# Fitting a minibinder to a PqqD family protein

The starting design is an 83-residue minibinder that sets three helices and a short strand against its target, a PqqD family protein from Victivallales. All structures and binding effects described here are computed predictions, and none has been measured.

Target sequence, possibly one domain of the protein: MKIKDGYILREIAEIPVAVPVNDAARSFNGMIRLNSTGAFLWRLLERKMEKEQLAEACVCRYRIDRSEAEKHVTEFLDLLRKNGLLDE

Starting design: SIRLRRRYRRYRRRFRKLLLKNELSPAEAREVKMLFHRVTRLHPILVAMGEEPDAGLSEEEAEINAELNRQPSTYVQYLWNHQ

Modelled complex:
């Protein structure tokens, strides 16, 4: 799975946001405000990734339990799916 | 210069405050879109002028940033003009 083409991570007033560019800007009427975990996962998802790799990356990065990492990953992937930003 | 940097910092502060809200009114959604564009345009201008547009974060703004990082990532919908 990965982020669909036409969306980029930007830092606006030191706040990470995902925004549409080019043709995607015509159909996506908003932005995703990311927290630090969301920005981290977004950068990983700029390339093809598996859910397990995302969870492992969170465990290593944040030193949290695997179950907590999986919860954050699932919540973030669901946000992307709900808004049509995930290419699976 | 200093006046442009102060204007940028006012926009930055207001942008952060609006992003904390769980739900935006139609007017607030339009304001977020405006602030997004203004902050995006002013930042490189200030850098080119030798200013530090990201400096001078107040205690209040730092607390807002911390809260934004604790909150889940979220979708912020703009309101389009009714043309």
């Amino acid at each position: 799975m990965k982020i669909k083409d036409g969306y980029i991570l930007r830092e606006i007033a030191e706040i990470p946001v995902a925004v549409p560019v080019n043709d995607a800007a015509r159909s996506f009427n908003g932005m995703i405000r990311l927290n630090s975990t969301g920005a981290f996962l977004w950068r990983l998802l700029e390339r093809k990734m598996e859910k397990e790799q995302l969870a492992e990356a969170c465990v290593c990065r944040y030193r949290i339990d695997r179950s907590e990492a999986e919860k954050h990953v699932t919540e973030f992937l669901d946000l992307l799916r709900k808004n049509g930003l995930l290419d699976e | 210069s200093i006046r442009l940097r102060r204007r940028y910092r006012r926009y930055r502060r207001r942008f952060r405050k609006l992003l904390l809200k769980n739900e935006l009114s139609p007017a607030e959604a339009r304001e977020v879109k405006m602030l997004f564009h203004r902050v995006t345009r002013l930042h490189p201008i200030l850098v080119a002028m030798g200013e530090e547009p990201d400096a001078g974060l107040s205690e209040e703004e730092a607390e807002i940033n911390a809260e934004l990082n604790r909150q889940p990532s979220t979708y912020v919908q703009y309101l389009w003009n009714h043309q």

The binder's helices gather Phe15, Leu19, Phe36 and Leu68 around a patch formed by target Ile12, Ile15, Val19, Met31 and Arg33. A binder loop then passes target Asn35 and leads into the strand, whose backbone pairs with target Met31 and Asn29.

Each trial makes substitutions in the parent sequence, meaning the best binder so far, and is judged against it.

## Trial 1

Binder Asn69 hydrogen-bonds to the backbone of target Ser36, while binder Tyr78 lies along target Asn29, Gly30 and Met31. Is p.Asn69Tyr/p.Tyr78Glu worth synthesizing for tighter binding?

Result: No, it is predicted to bind far worse. No reliable pose emerges. Extra bulk at 69 or charge in place of a packing ring at 78 could be responsible.

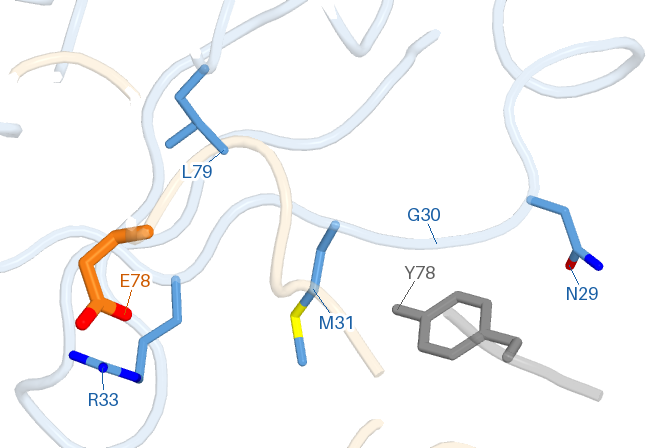
The p.Tyr78Glu substitution is overlaid on the parent pose near target Asn29, Gly30 and Met31, with the old side chain gray, the new one orange and target residues blue. Each close-up shows one of several predicted models, with close polar atoms joined by dashes; the description keeps to bonds found in a majority of the models.

## Trial 2

Binder Leu19 rests against target Ile15 and Arg33, and binder Gln71 hydrogen-bonds to target Arg33 and Asn35. Will p.Leu19Ala/p.Gln71Ile let the binder engage more strongly?

Result: No, far less strongly, by prediction. The binder cannot be placed with confidence, perhaps because it loses both nonpolar cover and a polar partner for target Arg33.

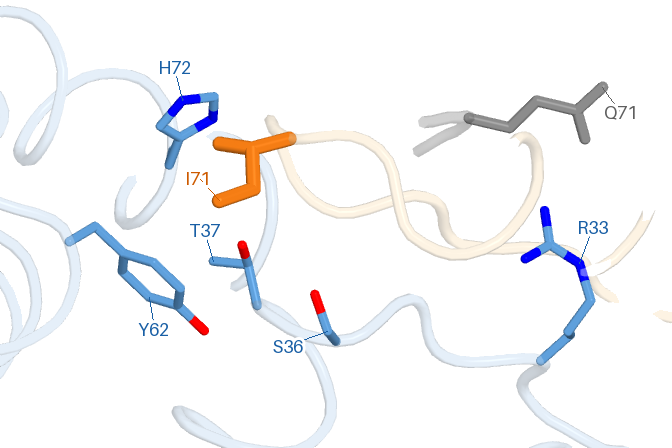
The p.Gln71Ile substitution is overlaid on the parent pose near target Arg33, Ser36 and Thr37.

## Trial 3

Binder Phe36 covers target Ile12 and Val19, and binder Tyr78 lies along target Asn29 through Met31. Should we consider p.Phe36Asn/p.Tyr78Phe a downgrade?

Result: Yes, a large predicted downgrade, without a dependable pose. A small polar amide on a hydrophobic patch makes Asn36 the likelier culprit, though neither substitution is tested alone.

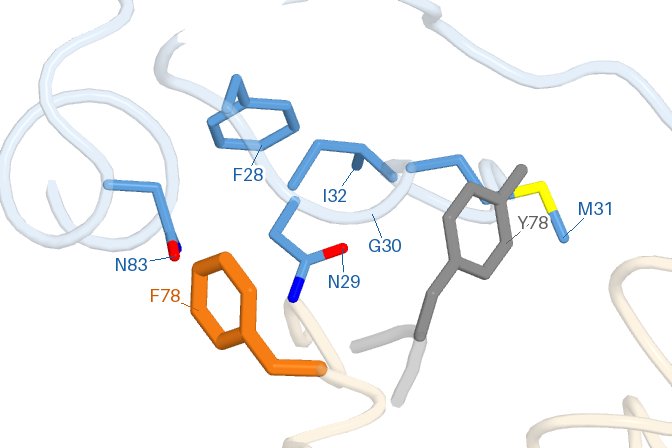
The p.Tyr78Phe substitution is overlaid on the parent pose near target Asn29, Gly30 and Met31.

## Trial 4

Binder Ser73, in the loop, touches target Leu34 and Phe76 and hydrogen-bonds to target Asn35. Binder Leu79, in the strand, has no lasting contact. Is p.Ser73Pro/p.Leu79Pro worth making?

Result: Yes, likely so: predicted binding improves, and this becomes the parent sequence. Binder Pro73 nestles among target Thr37, Leu41, His72 and Phe76, while binder Pro79 reaches target Phe28. Proline offers a nonpolar ring and restricts the backbone, which may repay the lost hydrogen bonds. Either substitution could supply the gain.

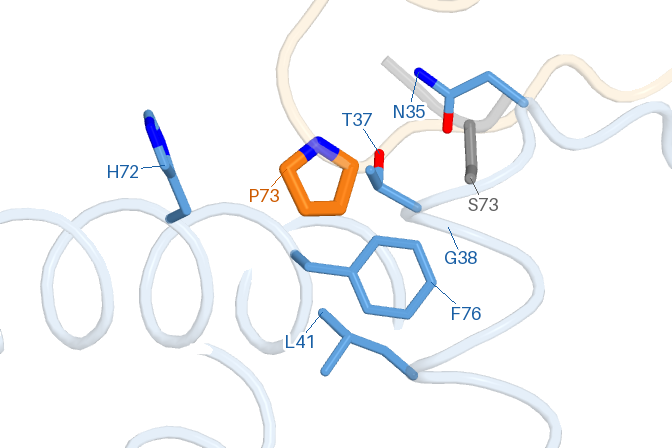
The p.Ser73Pro substitution appears near target Thr37, Leu41, His72 and Phe76, with the old binder overlaid on the new pose.

## Trial 5

Binder Leu57 grazes target Glu14, and binder Thr74 now pairs its backbone with target Asn35. Will p.Leu57His/p.Thr74Gln make the binder hold more strongly?

Result: No, about as strongly in the prediction, so the parent sequence stays. Binder His57 hydrogen-bonds to target Glu14, and binder Gln74 adds packing against target Asn35. These polar contacts may only replace interactions with water.

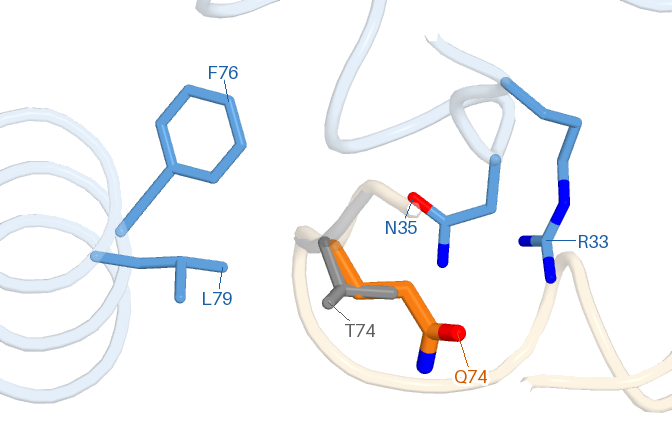
The p.Thr74Gln substitution appears near target Arg33 and Asn35.

## Trial 6

Binder Thr40, in the second helix, skims target Arg10 and Ile12, and binder Asn69 hydrogen-bonds to target Ser36. Is p.Thr40Trp/p.Asn69Ile a step down?

Result: Yes, a large predicted step down, with no trustworthy pose. Tryptophan may crowd the interface, and isoleucine cannot reproduce the amide's hydrogen bonds.

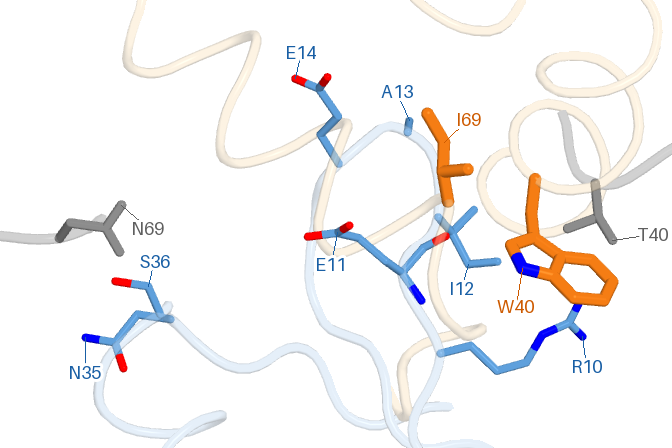
The p.Thr40Trp/p.Asn69Ile pair is overlaid on the parent pose near target Arg10, Ile12 and Ser36.

## Trial 7

Binder Val39 brushes target Ile12 and Ala13. Binder Tyr75 sits among target Ile32, Leu34, Phe76, Leu79, Leu80 and Leu85, hydrogen-bonding to the target's Asn83 and Leu79 backbone. Does p.Val39Lys/p.Tyr75Phe merit synthesis?

Result: No, predicted binding is far worse, and the placement is uncertain. Lysine's charge beside nonpolar residues is a plausible cause, but its effect cannot be separated from the lost hydroxyl.

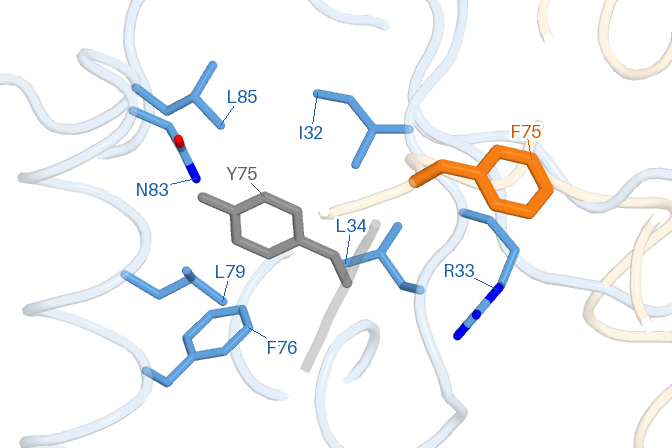
The p.Tyr75Phe substitution is overlaid on the parent pose near target Ile32, Leu34, Phe76 and Asn83.

## Trial 8

Binder Thr40 scarcely reaches target Arg10 and Ile12, while binder Thr74 holds target Asn35 through its backbone. Will p.Thr40Glu/p.Thr74Ser strengthen engagement?

Result: No, it is predicted to weaken it. Yet binder Glu40 forms a salt bridge with target Arg10, and binder Ser74 adds a hydrogen bond to target Asn35. The contacts do not explain the decline.

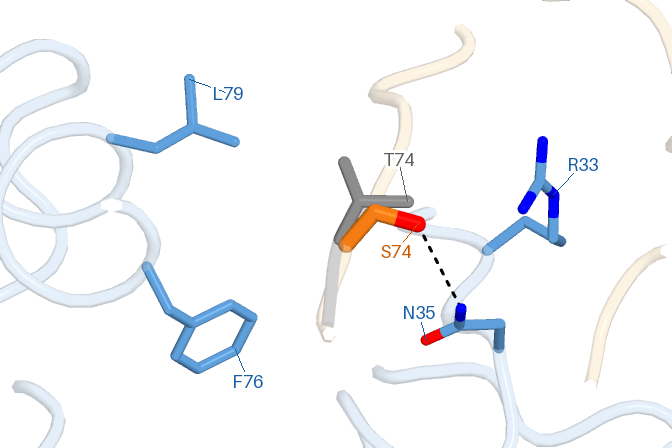
The p.Thr74Ser substitution appears near target Arg33 and Asn35.

## Trial 9

Binder Tyr75 occupies the hydrophobic patch around target Leu34 and Phe76, and binder Val76 pairs with the backbone of target Arg33. Should p.Tyr75Val/p.Val76Ile count as a downgrade?

Result: No, it is a predicted upgrade and becomes the parent sequence. The pose shifts, bringing binder Val75 against target Phe28 and pairing binder Ile76 with target Met31. Valine and isoleucine both favor strands, which may help, but the contacts alone do not explain the gain or assign it to either.

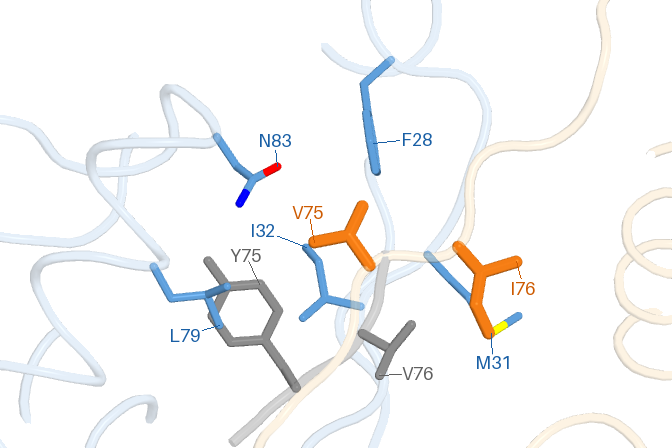
The p.Tyr75Val/p.Val76Ile pair appears near target Phe28, Met31 and Ile32, with the old binder overlaid on the new pose.

## Trial 10

Binder Pro73 now contacts target Leu34, Asn35, Phe76 and Leu79, while binder Gln77 skirts target Phe28 through Gly30. Is p.Pro73His/p.Gln77Ser worth synthesizing?

Result: No, it is expected to bind far worse. Binder His73 keeps those neighbors and adds hydrogen bonds to target Asn35, while binder Ser77 stays peripheral. The contacts offer no explanation, although losing proline's rigidity might.

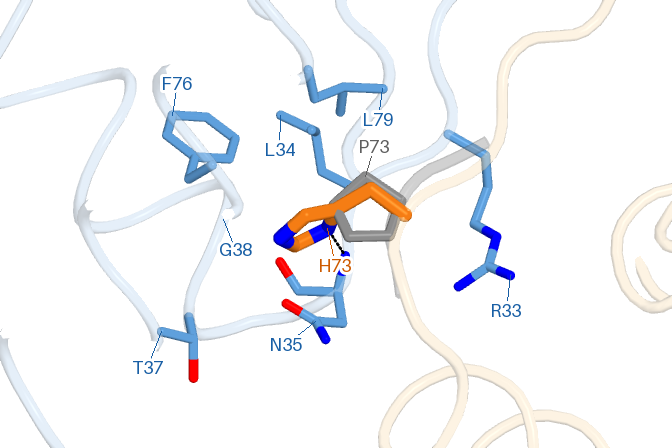
The p.Pro73His substitution appears near target Leu34, Asn35, Phe76 and Leu79.

## Trial 11

Binder Tyr8 just reaches target Ala13. Binder Leu68, in the third helix, presses on target Ile15 and Arg33, and its backbone hydrogen-bonds to that arginine. Will p.Tyr8Phe/p.Leu68Ser tighten the grip?

Result: No, the predicted grip is far weaker, with no convincing pose. Suspicion falls mainly on serine, which is too small and polar to replace leucine's packing.

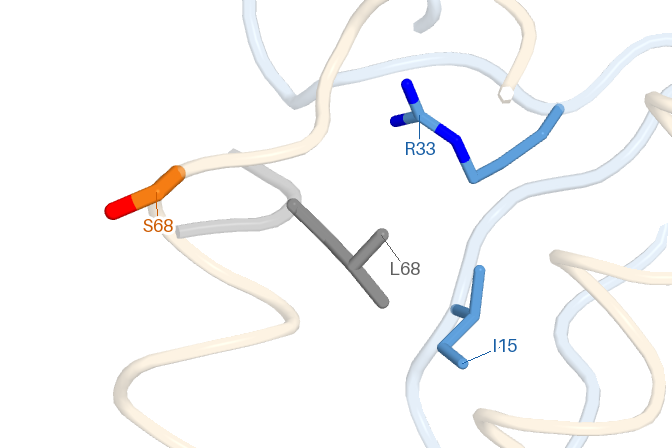
The p.Leu68Ser substitution is overlaid on the parent pose near target Ile15 and Arg33.

## Trial 12

Binder Leu68 leans on target Ile15 and Arg33, and binder Asn69 hydrogen-bonds to target Ser36. Is p.Leu68Glu/p.Asn69Glu a downgrade?

Result: Yes, a large one by prediction. In a shifted pose, binder Glu68 forms a salt bridge with target Arg33, while binder Glu69 merely rests against target Ser36. The charge pair apparently cannot repay the lost packing and hydrogen bonds.

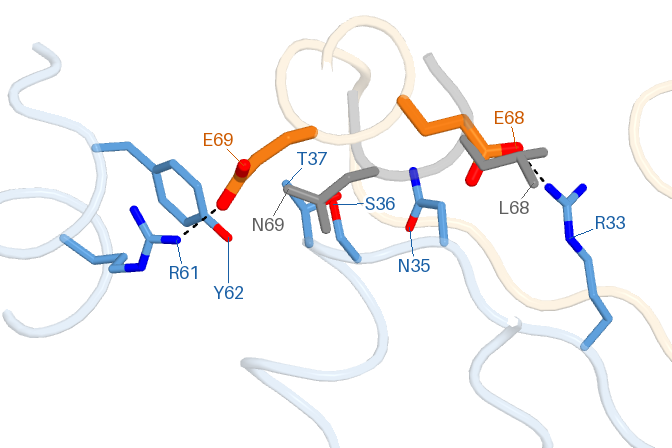
The p.Leu68Glu/p.Asn69Glu pair appears near target Arg33 and Ser36, with the old binder overlaid on the new pose.

## Trial 13

Binder Leu68 spans target Ile15 and Arg33, and binder Thr74 now pairs with that arginine's backbone. Would p.Leu68Met/p.Thr74Glu be worth making?

Result: No, it is predicted to bind worse. The pose moves, and binder Met68 touches target Arg33 but misses Ile15. Binder Glu74 trades backbone pairing with the arginine for a salt bridge and also contacts target Asn35. Leucine's branched shape, the backbone pairing or both may matter more than the added charge.

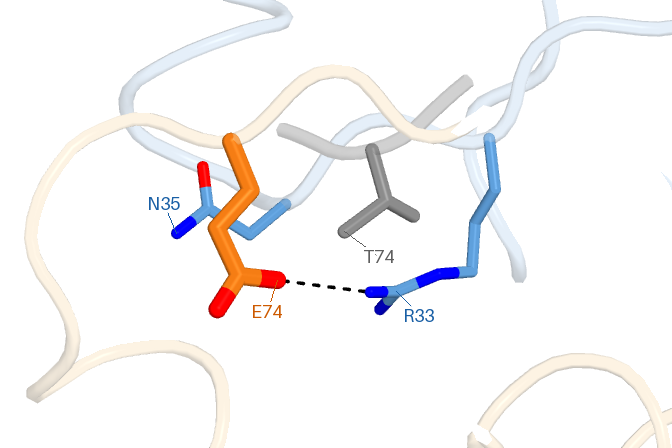
The p.Thr74Glu substitution appears near target Arg33 and Asn35, with the old binder overlaid on the new pose.

## Trial 14

Binder Thr40 lightly meets target Arg10 and Ile12, while binder Leu68 covers target Ile15 and Arg33. Will p.Thr40Val/p.Leu68Gly let the binder engage more strongly?

Result: No, far less strongly in the model, which yields no reliable pose. Valine is close to threonine in size, so glycine seems the likelier cause: it removes the packing side chain and tends to loosen helices.

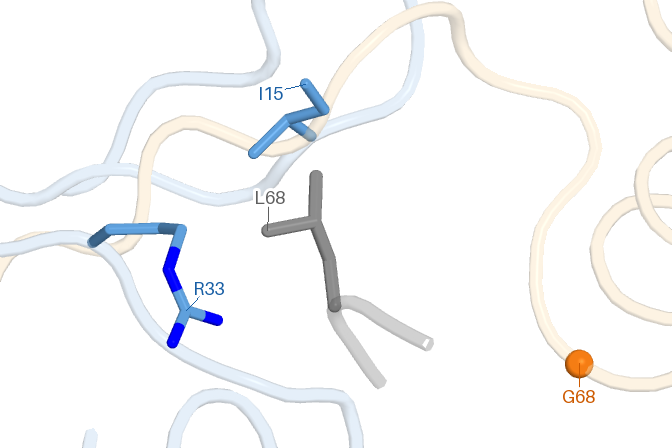
The p.Leu68Gly substitution is overlaid on the parent pose near target Ile15 and Arg33.

## Trial 15

Binder Tyr8 grazes target Ala13, and binder Asp54, in a loop, lies against target Glu14. Should p.Tyr8Leu/p.Asp54Gly be considered a step down?

Result: Yes, a large predicted step down, leaving the pose uncertain. Such modest contacts do not account for it, so these residues may instead support the binder's own fold.

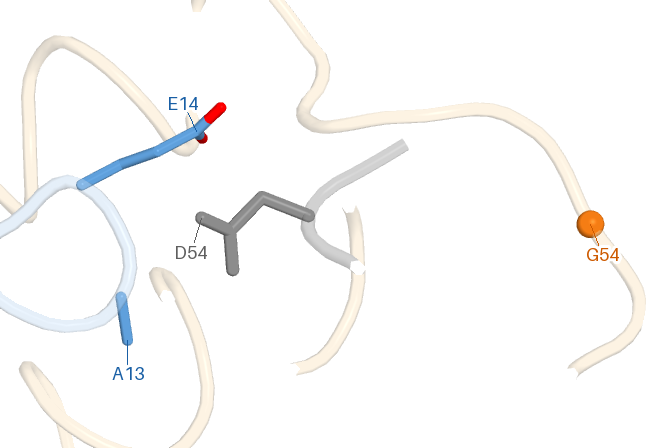
The p.Asp54Gly substitution is overlaid on the parent pose near target Ala13 and Glu14.

## Trial 16

Binder Asp54 touches target Glu14, which binder Leu57 only brushes. Does p.Asp54Glu/p.Leu57Met deserve synthesis?

Result: No, it is expected to bind worse. Binder Glu54 brings its negative charge close to target Glu14, while binder Met57 remains marginal. Repulsion may contribute, as may rearranged packing along the binder's first helix.

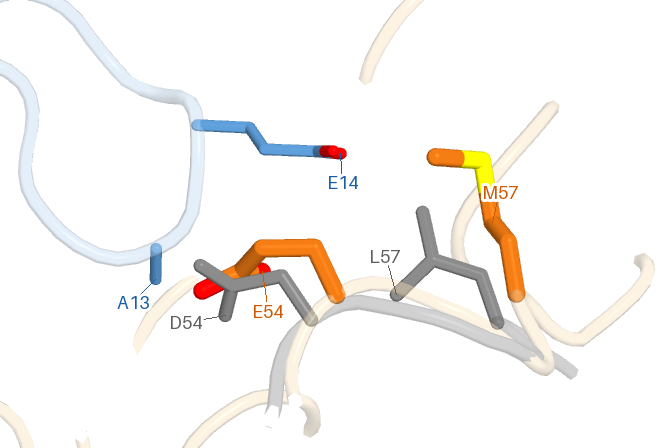
The p.Asp54Glu/p.Leu57Met pair appears near target Ala13 and Glu14.

## Trial 17

Binder Phe15 covers target Ile12 and Ile15, and binder Phe36 covers target Ile12, Val19 and Met31. Will p.Phe15Gly/p.Phe36Met give a stronger hold?

Result: No, the predicted hold is far weaker, and no pose is dependable. Removing both rings probably dismantles the hydrophobic cover around target Ile12.

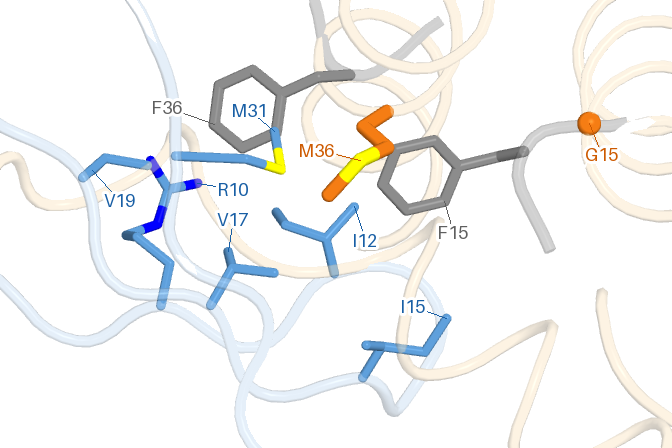
The p.Phe15Gly/p.Phe36Met pair is overlaid on the parent pose near target Ile12, Ile15, Val19 and Met31.

## Trial 18

Binder Ile76 pairs with and rests on target Met31, while binder Gln77 hardly engages target Phe28 through Gly30. Is p.Ile76Val/p.Gln77Leu a downgrade?

Result: No, it is a predicted upgrade and is carried forward. The pose shifts so that binder Val76 pairs with target Arg33 again, and binder Leu77 settles against target Phe28, Ile32 and Asn83. Leucine plausibly suits this largely nonpolar surface better than glutamine, though the return to valine may also contribute.

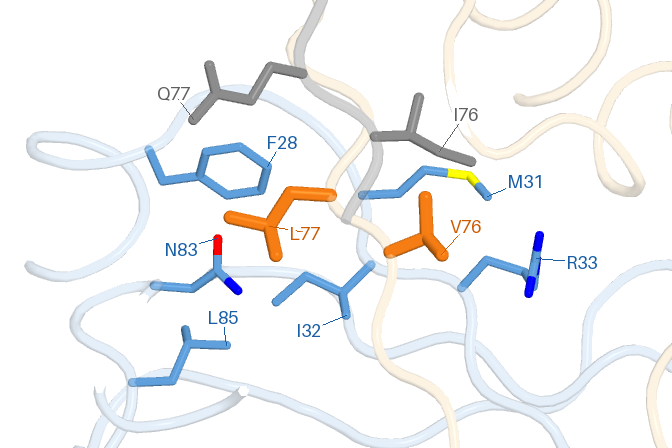
The p.Ile76Val/p.Gln77Leu pair appears near target Phe28, Ile32, Arg33 and Asn83, with the old binder overlaid on the new pose.

## What does this target want from a binder?

The best design comes from trial 18 and differs from the start by p.Ser73Pro/p.Tyr75Val/p.Gln77Leu/p.Leu79Pro. It is predicted to bind far better than the starting design, with a confidently modelled interface.

Final design: SIRLRRRYRRYRRRFRKLLLKNELSPAEAREVKMLFHRVTRLHPILVAMGEEPDAGLSEEEAEINAELNRQPPTVVLYPWNHQ

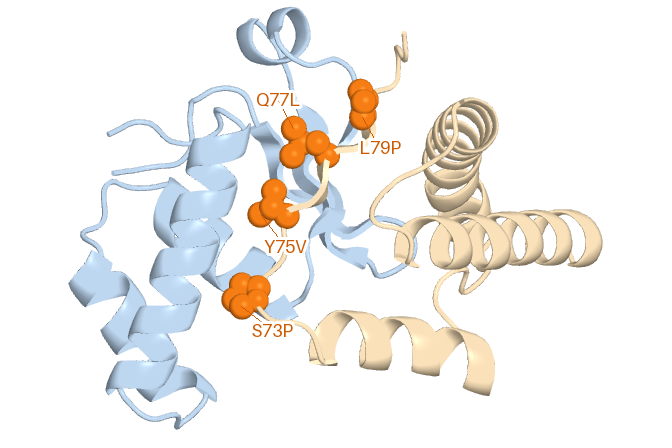
The whole final complex shows the target in pale blue and the binder in pale orange, with side chains that differ from the start as orange spheres.

On the binder's helices, the predictions favor large hydrophobic side chains at Phe15, Leu19, Phe36 and Leu68, covering target Ile12, Ile15, Val19, Met31 and Arg33. They also favor keeping binder Asn69, whose amide hydrogen-bonds to target Ser36.

In the binder's loop and strand, they favor a rigid turn followed by branched nonpolar residues. Binder Pro73 meets target Leu41 and Phe76, binder Val75 meets target Leu34, Phe76 and Leu80, and binder Leu77 meets target Phe28 and Ile32. The backbones of binder Val76, Tyr78 and Trp80 pair with target Arg33, Met31 and Asn29, respectively.

The predictions argue against shrinking the helical anchors or making them polar, and against lengthening the binder's acidic side chain beside target Glu14. Every variant that gains a salt bridge to target Arg10 or Arg33 also loses predicted binding. Because substitutions come in pairs, these preferences remain inferences, but together they favor nonpolar fit along a paired strand over added charge.